# Minibinder substitutions against a bacterial host attachment protein

The target was a bacterial host attachment protein, possibly a single domain of it.

Target sequence: MNTPHFQMSKVIILVADASRARLLAVESPTGPLMELESLVNPAARLRQQDLSSDRQGRSFQSAGTGRSAMAETTTPKEQETAVFARELTQNLQERRKQGELEKLYVVAPPAFLGELRKHLGAEVASVVVAEIDKDYTRLDARELREKLPQYLK

Starting binder sequence: SIDVADLSDDERERLARLVARLLREGEPVPAPVLLPASFVTQRRAAGRPELQRRLIAANAAFSRAKRRGRPEDEVVRLGRDLAAVIEEIYR

A model of the two together, with the target as the first chain:
Amino acid sequence: MNTPHFQMSKVIILVADASRARLLAVESPTGPLMELESLVNPAARLRQQDLSSDRQGRSFQSAGTGRSAMAETTTPKEQETAVFARELTQNLQERRKQGELEKLYVVAPPAFLGELRKHLGAEVASVVVAEIDKDYTRLDARELREKLPQYLK
Amino acid sequence: SIDVADLSDDERERLARLVARLLREGEPVPAPVLLPASFVTQRRAAGRPELQRRLIAANAAFSRAKRRGRPEDEVVRLGRDLAAVIEEIYR
Repeated sequence: MNTPHFQMSKVIILVADASRARLLAVESPTGPLMELESLVNPAARLRQQDLSSDRQGRSFQSAGTGRSAMAETTTPKEQETAVFARELTQNLQERRKQGELEKLYVVAPPAFLGELRKHLGAEVASVVVAEIDKDYTRLDARELREKLPQYLK
Repeated sequence: SIDVADLSDDERERLARLVARLLREGEPVPAPVLLPASFVTQRRAAGRPELQRRLIAANAAFSRAKRRGRPEDEVVRLGRDLAAVIEEIYR
């Protein structure tokens, strides 16, 4: 196949919180964003379903009052958040390995940004250009572009 | 190198339809071609949010399967799913 060589930026923007994430690419350093992938934390979806349909949450019997021994390291919600962060960083690691990621902008609220840092790994961490500690998951791509540096090197 | 922003509407459609044909036939689509086709197709779907969501999901599933080295029959199936969405956007 005689394939033309398109000049495409390998800049990815991750916009995430504990419940959901979006990966976006940029057409050019000053150009618009394009959605690459949307991810939802399945545990966050299940909790929403419990509130709207049936009480299946933590109504199951755990011993007595305040299972402090069971919570001495992490809570179930913290475990679910860590699993989601690990899933996101695995996605980034896969893209990095395949040569699809050369520069990364991370946008997340402070607690989740901290969780992401734990799992990034050296290869992905080395290409993080900036971290923005805001929850911008609800902004559309045009609005999000306005919050990012004018030039995305 | 070719800047995607410089493509005419006809060139954008031809690029997207080429990629859809390759995907439908189970032929390899090089990454330097797939990503620009995704850009132009997503823009073509602007104002049609259901189609846009389907395109993003189909592209992500295809791309993820390729990155993970999933079985060829699964990759071909996901490619055909993606091709169908591209074709609908350009109908």

All structures and outcomes described here are computed predictions, and none was checked by experiment.

## The third helix and the N-terminal contacts

The first design made the substitution Arg67→Tyr in the starting binder, which served as the template. Predicted affinity fell sharply. Arg67, in the binder's third helix, had rested against target Glu94, Arg95 and Gln98 and formed a salt bridge with Glu100, despite the nearby positive charge of Arg95. With tyrosine, the binder could not be placed reliably on the target. A rigid, neutral ring was probably a poor replacement for a flexible cation among these glutamates.

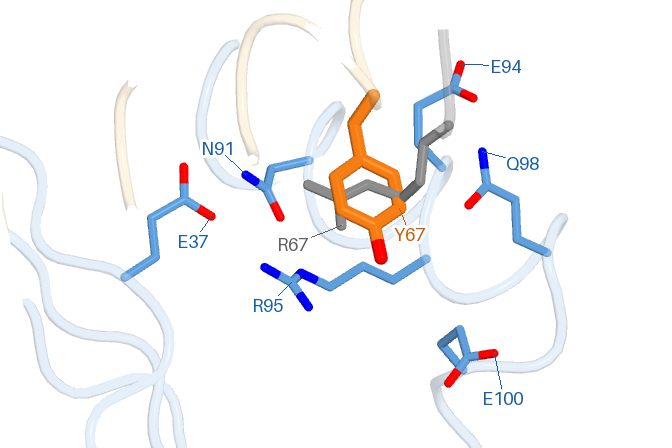
Arg67→Tyr, with the old side chain in gray, the new one in orange, and target Glu37, Glu94, Arg95, Gln98 and Glu100 in blue. Throughout, dashed lines are the polar contacts of just the one model drawn; only those that persist from model to model count as bonds in the text.

Val4→Ile/Leu15→Ala lowered predicted affinity. Binder Val4, in the N-terminal loop, and Leu15, in the first helix, had both lain against target Phe6. Isoleucine kept that contact, but alanine hardly reached the ring. Binder Ala5 also lost its backbone hydrogen bond to target Glu27, and binder Asp3 no longer sat near that glutamate. Thinner hydrophobic cover for Phe6 may explain the fall, although the isoleucine could also have shifted the loop.

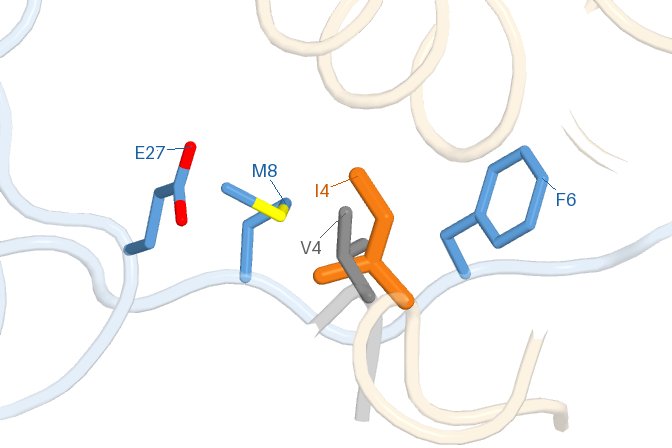
Val4→Ile beside target Phe6, Met8 and Glu27.

With Val33→Ser/Arg64→Asp, predicted affinity dropped steeply. Val33, in the binder's second helix, had only grazed target Pro4, whereas Arg64, in the third, had made a salt bridge with target Glu37. The design gave no dependable binding arrangement. Setting an acid opposite Glu37 seemed the likelier cause, but neither substitution was tried alone.

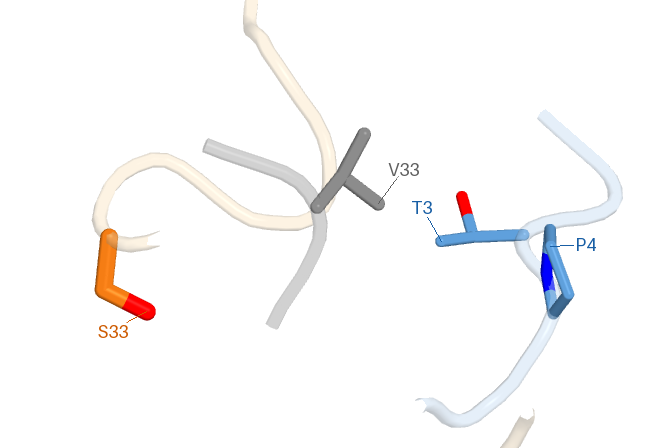
Val33→Ser, overlaid on the template's pose, near target Thr3 and Pro4.

Arg43→Pro/Arg67→Met also brought a large fall in predicted affinity. The two binder arginines had formed salt bridges with target Glu27 and Glu100, respectively, and without them the binder's position was uncertain. Methionine offers length without charge, and proline both removes a charge and restricts the backbone, so either could have contributed.

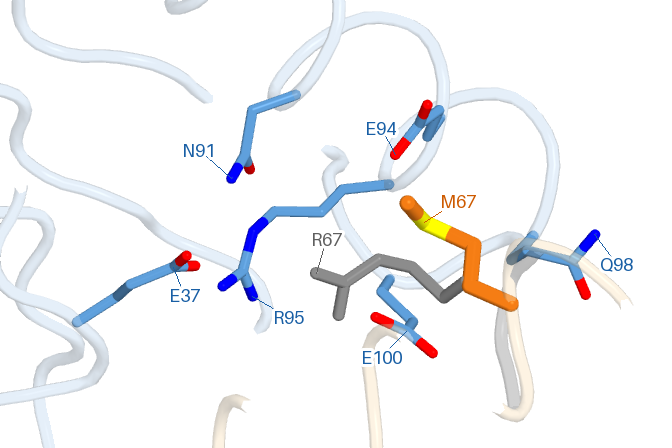
Arg67→Met, overlaid on the template's pose, among target Glu94, Arg95, Gln98 and Glu100.

The next design carried Ile2→Leu/Arg67→Lys, and its predicted affinity was far below the template's. In the binder's loop, Leu2 exchanged isoleucine's contact with target Phe6 for one with Pro4 and a backbone-to-backbone hydrogen bond with His5. Binder Lys67 kept the salt bridge to target Glu100 and remained near Arg95, but lost arginine's packing along the target helix. This suggested that charge alone may not replace the broad, flat guanidinium group, though the change at position 2 could share the blame.

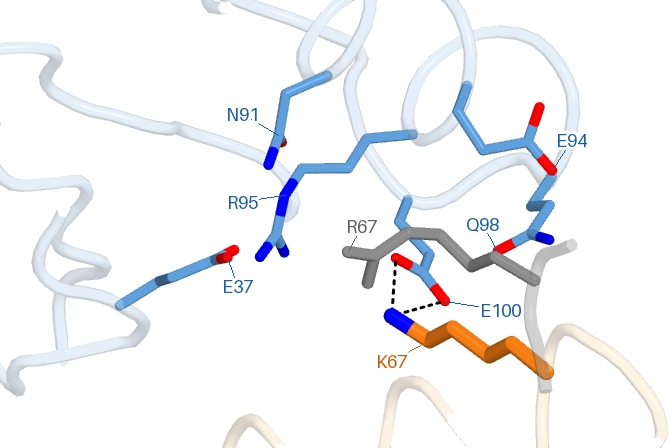
Arg67→Lys facing target Glu94, Arg95, Gln98 and Glu100.

## The target's strands and the flanking patches

Predicted affinity fell a long way with Pro28→Ala/Gln42→Glu. Binder position 28, in a loop, had no lasting contact with the target as either residue. Gln42, in the second helix, had nestled against target Met34 and Glu35 and hydrogen-bonded to the Glu35 backbone, while glutamate only skimmed those residues. Repulsion from Glu35 was a plausible cause, as was a looser loop without its proline.

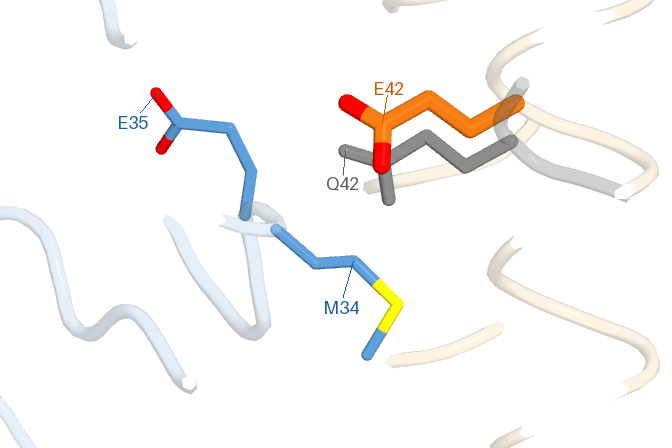
Gln42→Glu next to target Met34 and Glu35.

Phe39→Ile, in the binder's second helix, reduced predicted affinity. The phenylalanine had spread across target Met8, Ala25, Val26, Glu27 and Met34, and isoleucine reached only the methionines. The binder's N-terminal loop was affected too: Ala5 lost its backbone hydrogen bond to target Glu27, and Asp3 was no longer close to that residue. The shorter, branched side chain apparently could not cover a surface suited to an aromatic ring.

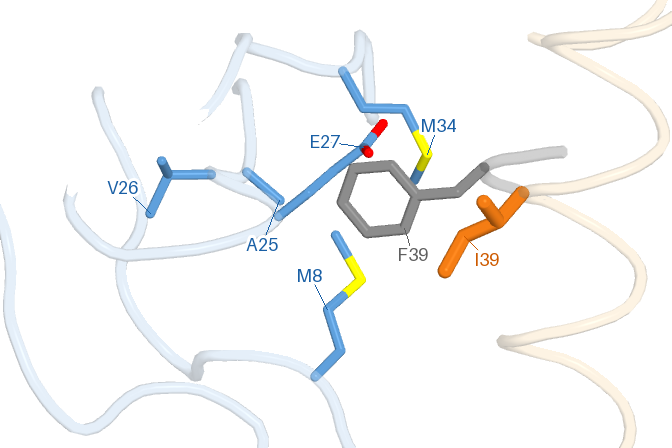
Phe39→Ile against target Met8, Ala25, Val26, Glu27 and Met34.

Combining Ser1→Tyr/Arg67→Val sent predicted affinity sharply down. Binder Ser1 had touched target Gln7, but no trustworthy complex emerged to show what either new residue did. Valine is short, uncharged and unfavorable in helices, so it was unlikely to reproduce arginine's reach to target Glu100. This agreed with the earlier losses involving position 67, without excluding a cost from Tyr1.

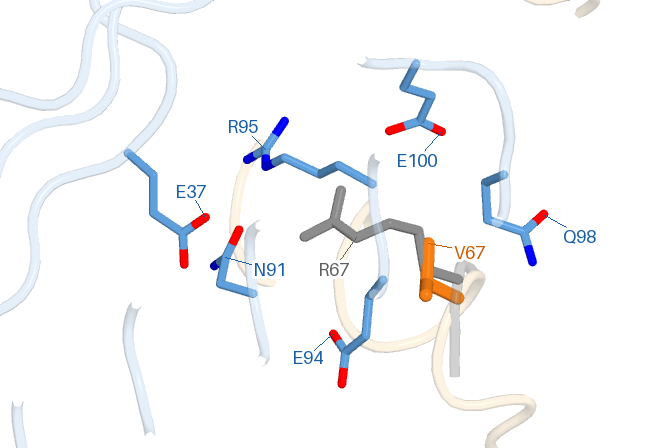
Arg67→Val, superimposed on the template's pose, with target Glu94, Arg95, Gln98 and Glu100.

Leu15→Phe left predicted affinity essentially unchanged, and the starting binder remained the template. From the first helix, both leucine and phenylalanine made contact with target Phe6. Taken with the earlier design containing Ala15, this suggested that the position needed enough hydrophobic bulk to reach the ring but gained nothing from being aromatic.

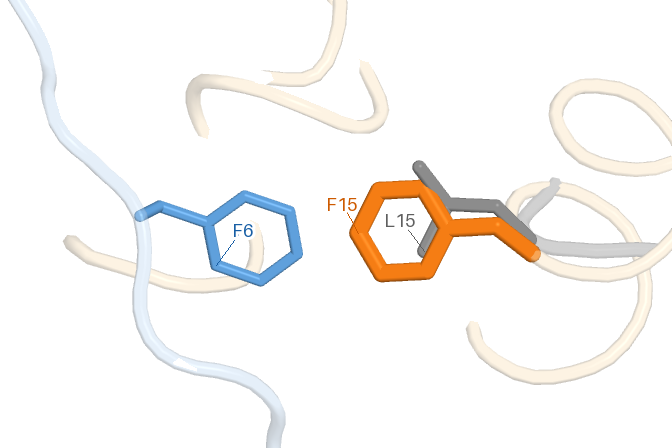
Leu15→Phe alongside target Phe6.

Gln42→Glu was then tried alone, and predicted affinity fell steeply. The substitution was therefore enough to cause a large loss without Pro28→Ala. This time binder Glu42 retained the packing with target Met34 and Glu35 and the hydrogen bond to the Glu35 backbone, so the contacts did not explain the result. Since the two side chains have nearly the same shape, the cost may have come from holding a negative charge against an acidic strand.

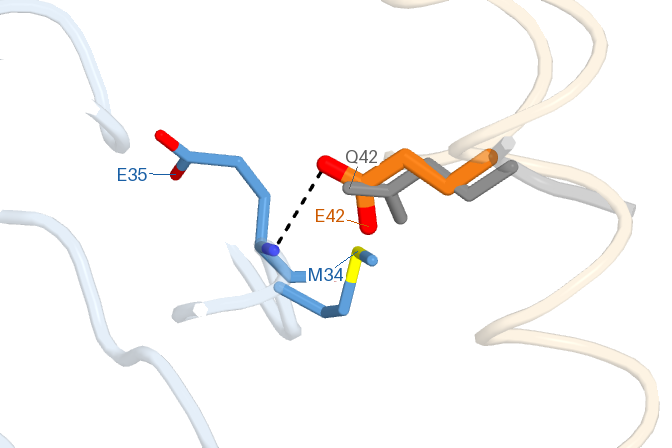
Gln42→Glu as a single substitution, with target Met34 and Glu35.

Ala60→His, in the binder's third helix, caused a large drop in predicted affinity. The alanine had sat directly against Glu37 on the target strand, and the histidine design had no well-defined placement. There was probably too little room for an imidazole ring where the helix approached the strand.

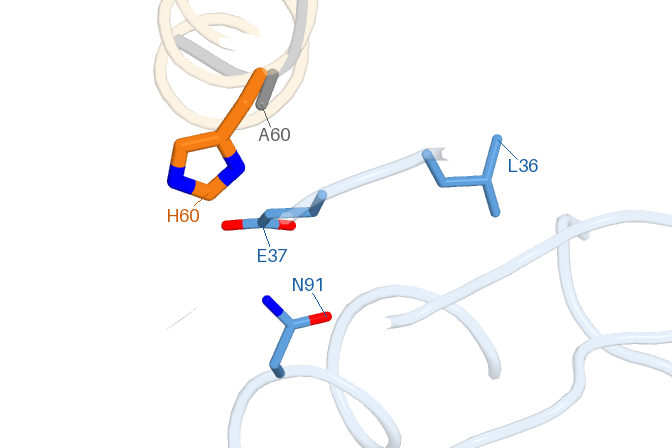
Ala60→His, superimposed on the template's pose, near target Leu36, Glu37 and Asn91.

With Leu35→Trp/Pro36→Gly, predicted affinity rose, and this design became the template. In the binder's second helix, Leu35 had contacted target Met8, and tryptophan extended that contact to Ser9 and Met34. Gly36 gave up proline's contact with target Phe6, but binder Pro32 now met the ring. The large indole plausibly fitted the methionine-rich surface more fully, and glycine may have given it room to settle. Because the substitutions came together, their contributions could not be separated.

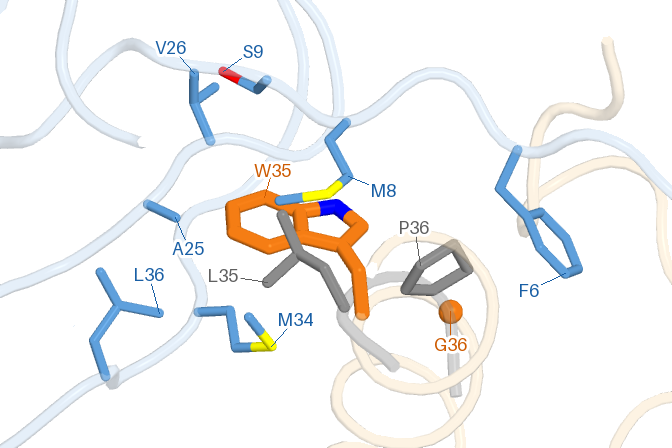
Leu35→Trp/Pro36→Gly with target Phe6, Met8, Ser9, Ala25 and Met34.

## Around Glu27 and the target's N-terminus

Asp3→Arg, added to the template containing Trp35 and Gly36, raised predicted affinity and was carried forward. Asp3, in the binder's N-terminal loop, had placed a negative charge close to target Glu27. Arginine made only glancing contact with target Phe6 and Glu27 and formed no salt bridge. The gain therefore probably reflected relief of repulsion, perhaps helped by longer-range attraction.

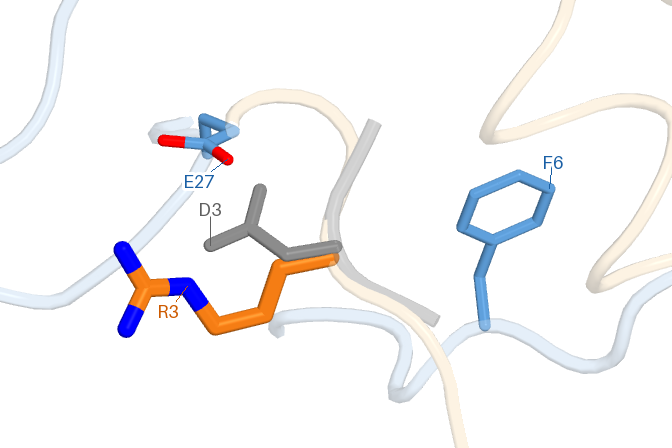
Asp3→Arg near target Phe6 and Glu27.

Predicted affinity held about level with Leu18→Glu, which was not adopted. Leu18, in the binder's first helix, had just brushed target Thr3, and glutamate was similarly marginal against Met1. Elsewhere, binder Ser38 lost its contact with target Met34, and binder Phe39 its contact with target Val26, without evident net cost. Position 18 seemed peripheral enough to accept a charge.

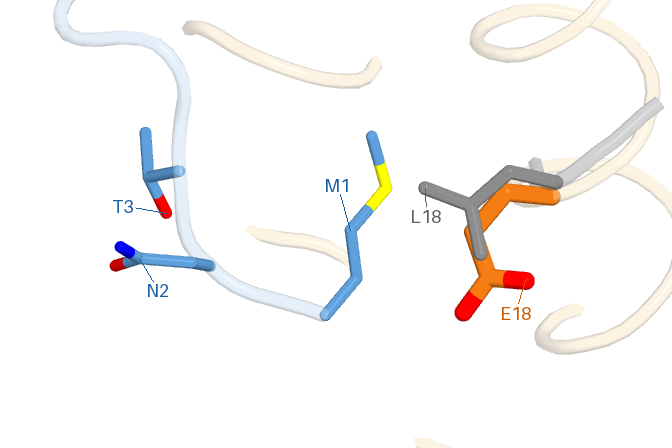
Leu18→Glu beside target Met1, Asn2 and Thr3.

Val33→Leu made no appreciable difference to predicted affinity, so the template stayed as it was. Valine, in the binder's second helix, had lightly touched target Thr3, Pro4 and Phe6, while the longer leucine sat more firmly against Pro4. Extra packing on this possibly flexible end of the target appeared to be worth little.

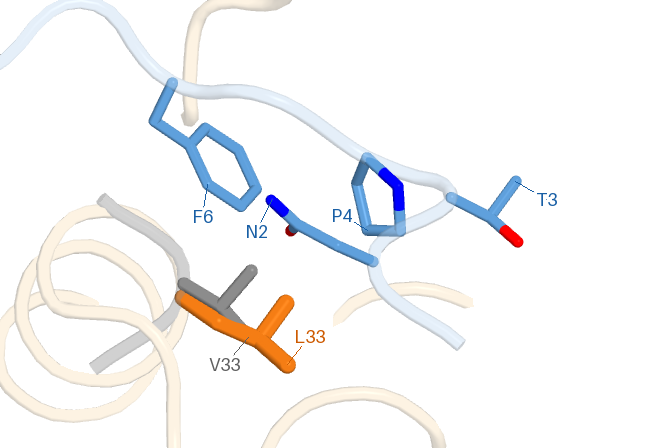
Val33→Leu with target Asn2, Thr3, Pro4 and Phe6.

## The interface as a whole

The best design overall carried Asp3→Arg/Leu35→Trp/Pro36→Gly. Its predicted affinity was far above that of the starting binder, and its interface was modelled with confidence.

Final binder sequence: SIRVADLSDDERERLARLVARLLREGEPVPAPVLWGASFVTQRRAAGRPELQRRLIAANAAFSRAKRRGRPEDEVVRLGRDLAAVIEEIYR

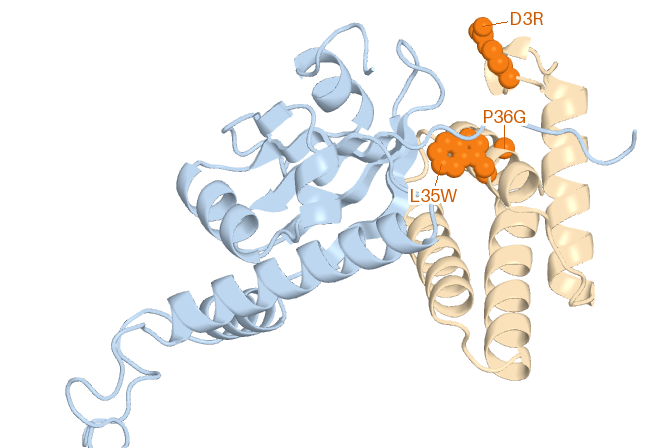
The final complex, with the target in pale blue, the binder in pale orange and the side chains that differ from the start as orange spheres.

The predictions favored a hydrophobic center built on the binder's second helix. Trp35, introduced together with Gly36, covered target Met8, Ser9, Ala25 and Met34, while Phe39 spanned Val26, Glu27, Leu33 and Met34. Beside this patch, nonpolar side chains at binder positions 2, 4, 7, 15 and 32 surrounded target Phe6, with leucine or phenylalanine serving about equally at 15.

Along the acidic target strand, the predictions favored a neutral hydrogen-bonding glutamine at binder position 42, a small residue at 60 and arginine at 64 opposite target Glu37. Binder Arg67 combined packing on the target helix with a salt bridge to Glu100, and every design that replaced it fared far worse. Binder Arg68 paired with target Glu94 but was never varied.

The changes to avoid, by these predictions, were placing acids near target Glu27, Glu35 or Glu37, adding bulk at binder position 60, replacing Arg67, and shrinking Phe39 or probably Leu15. Binder positions 18 and 33, at the rim, tolerated the single substitutions tried but offered no gain.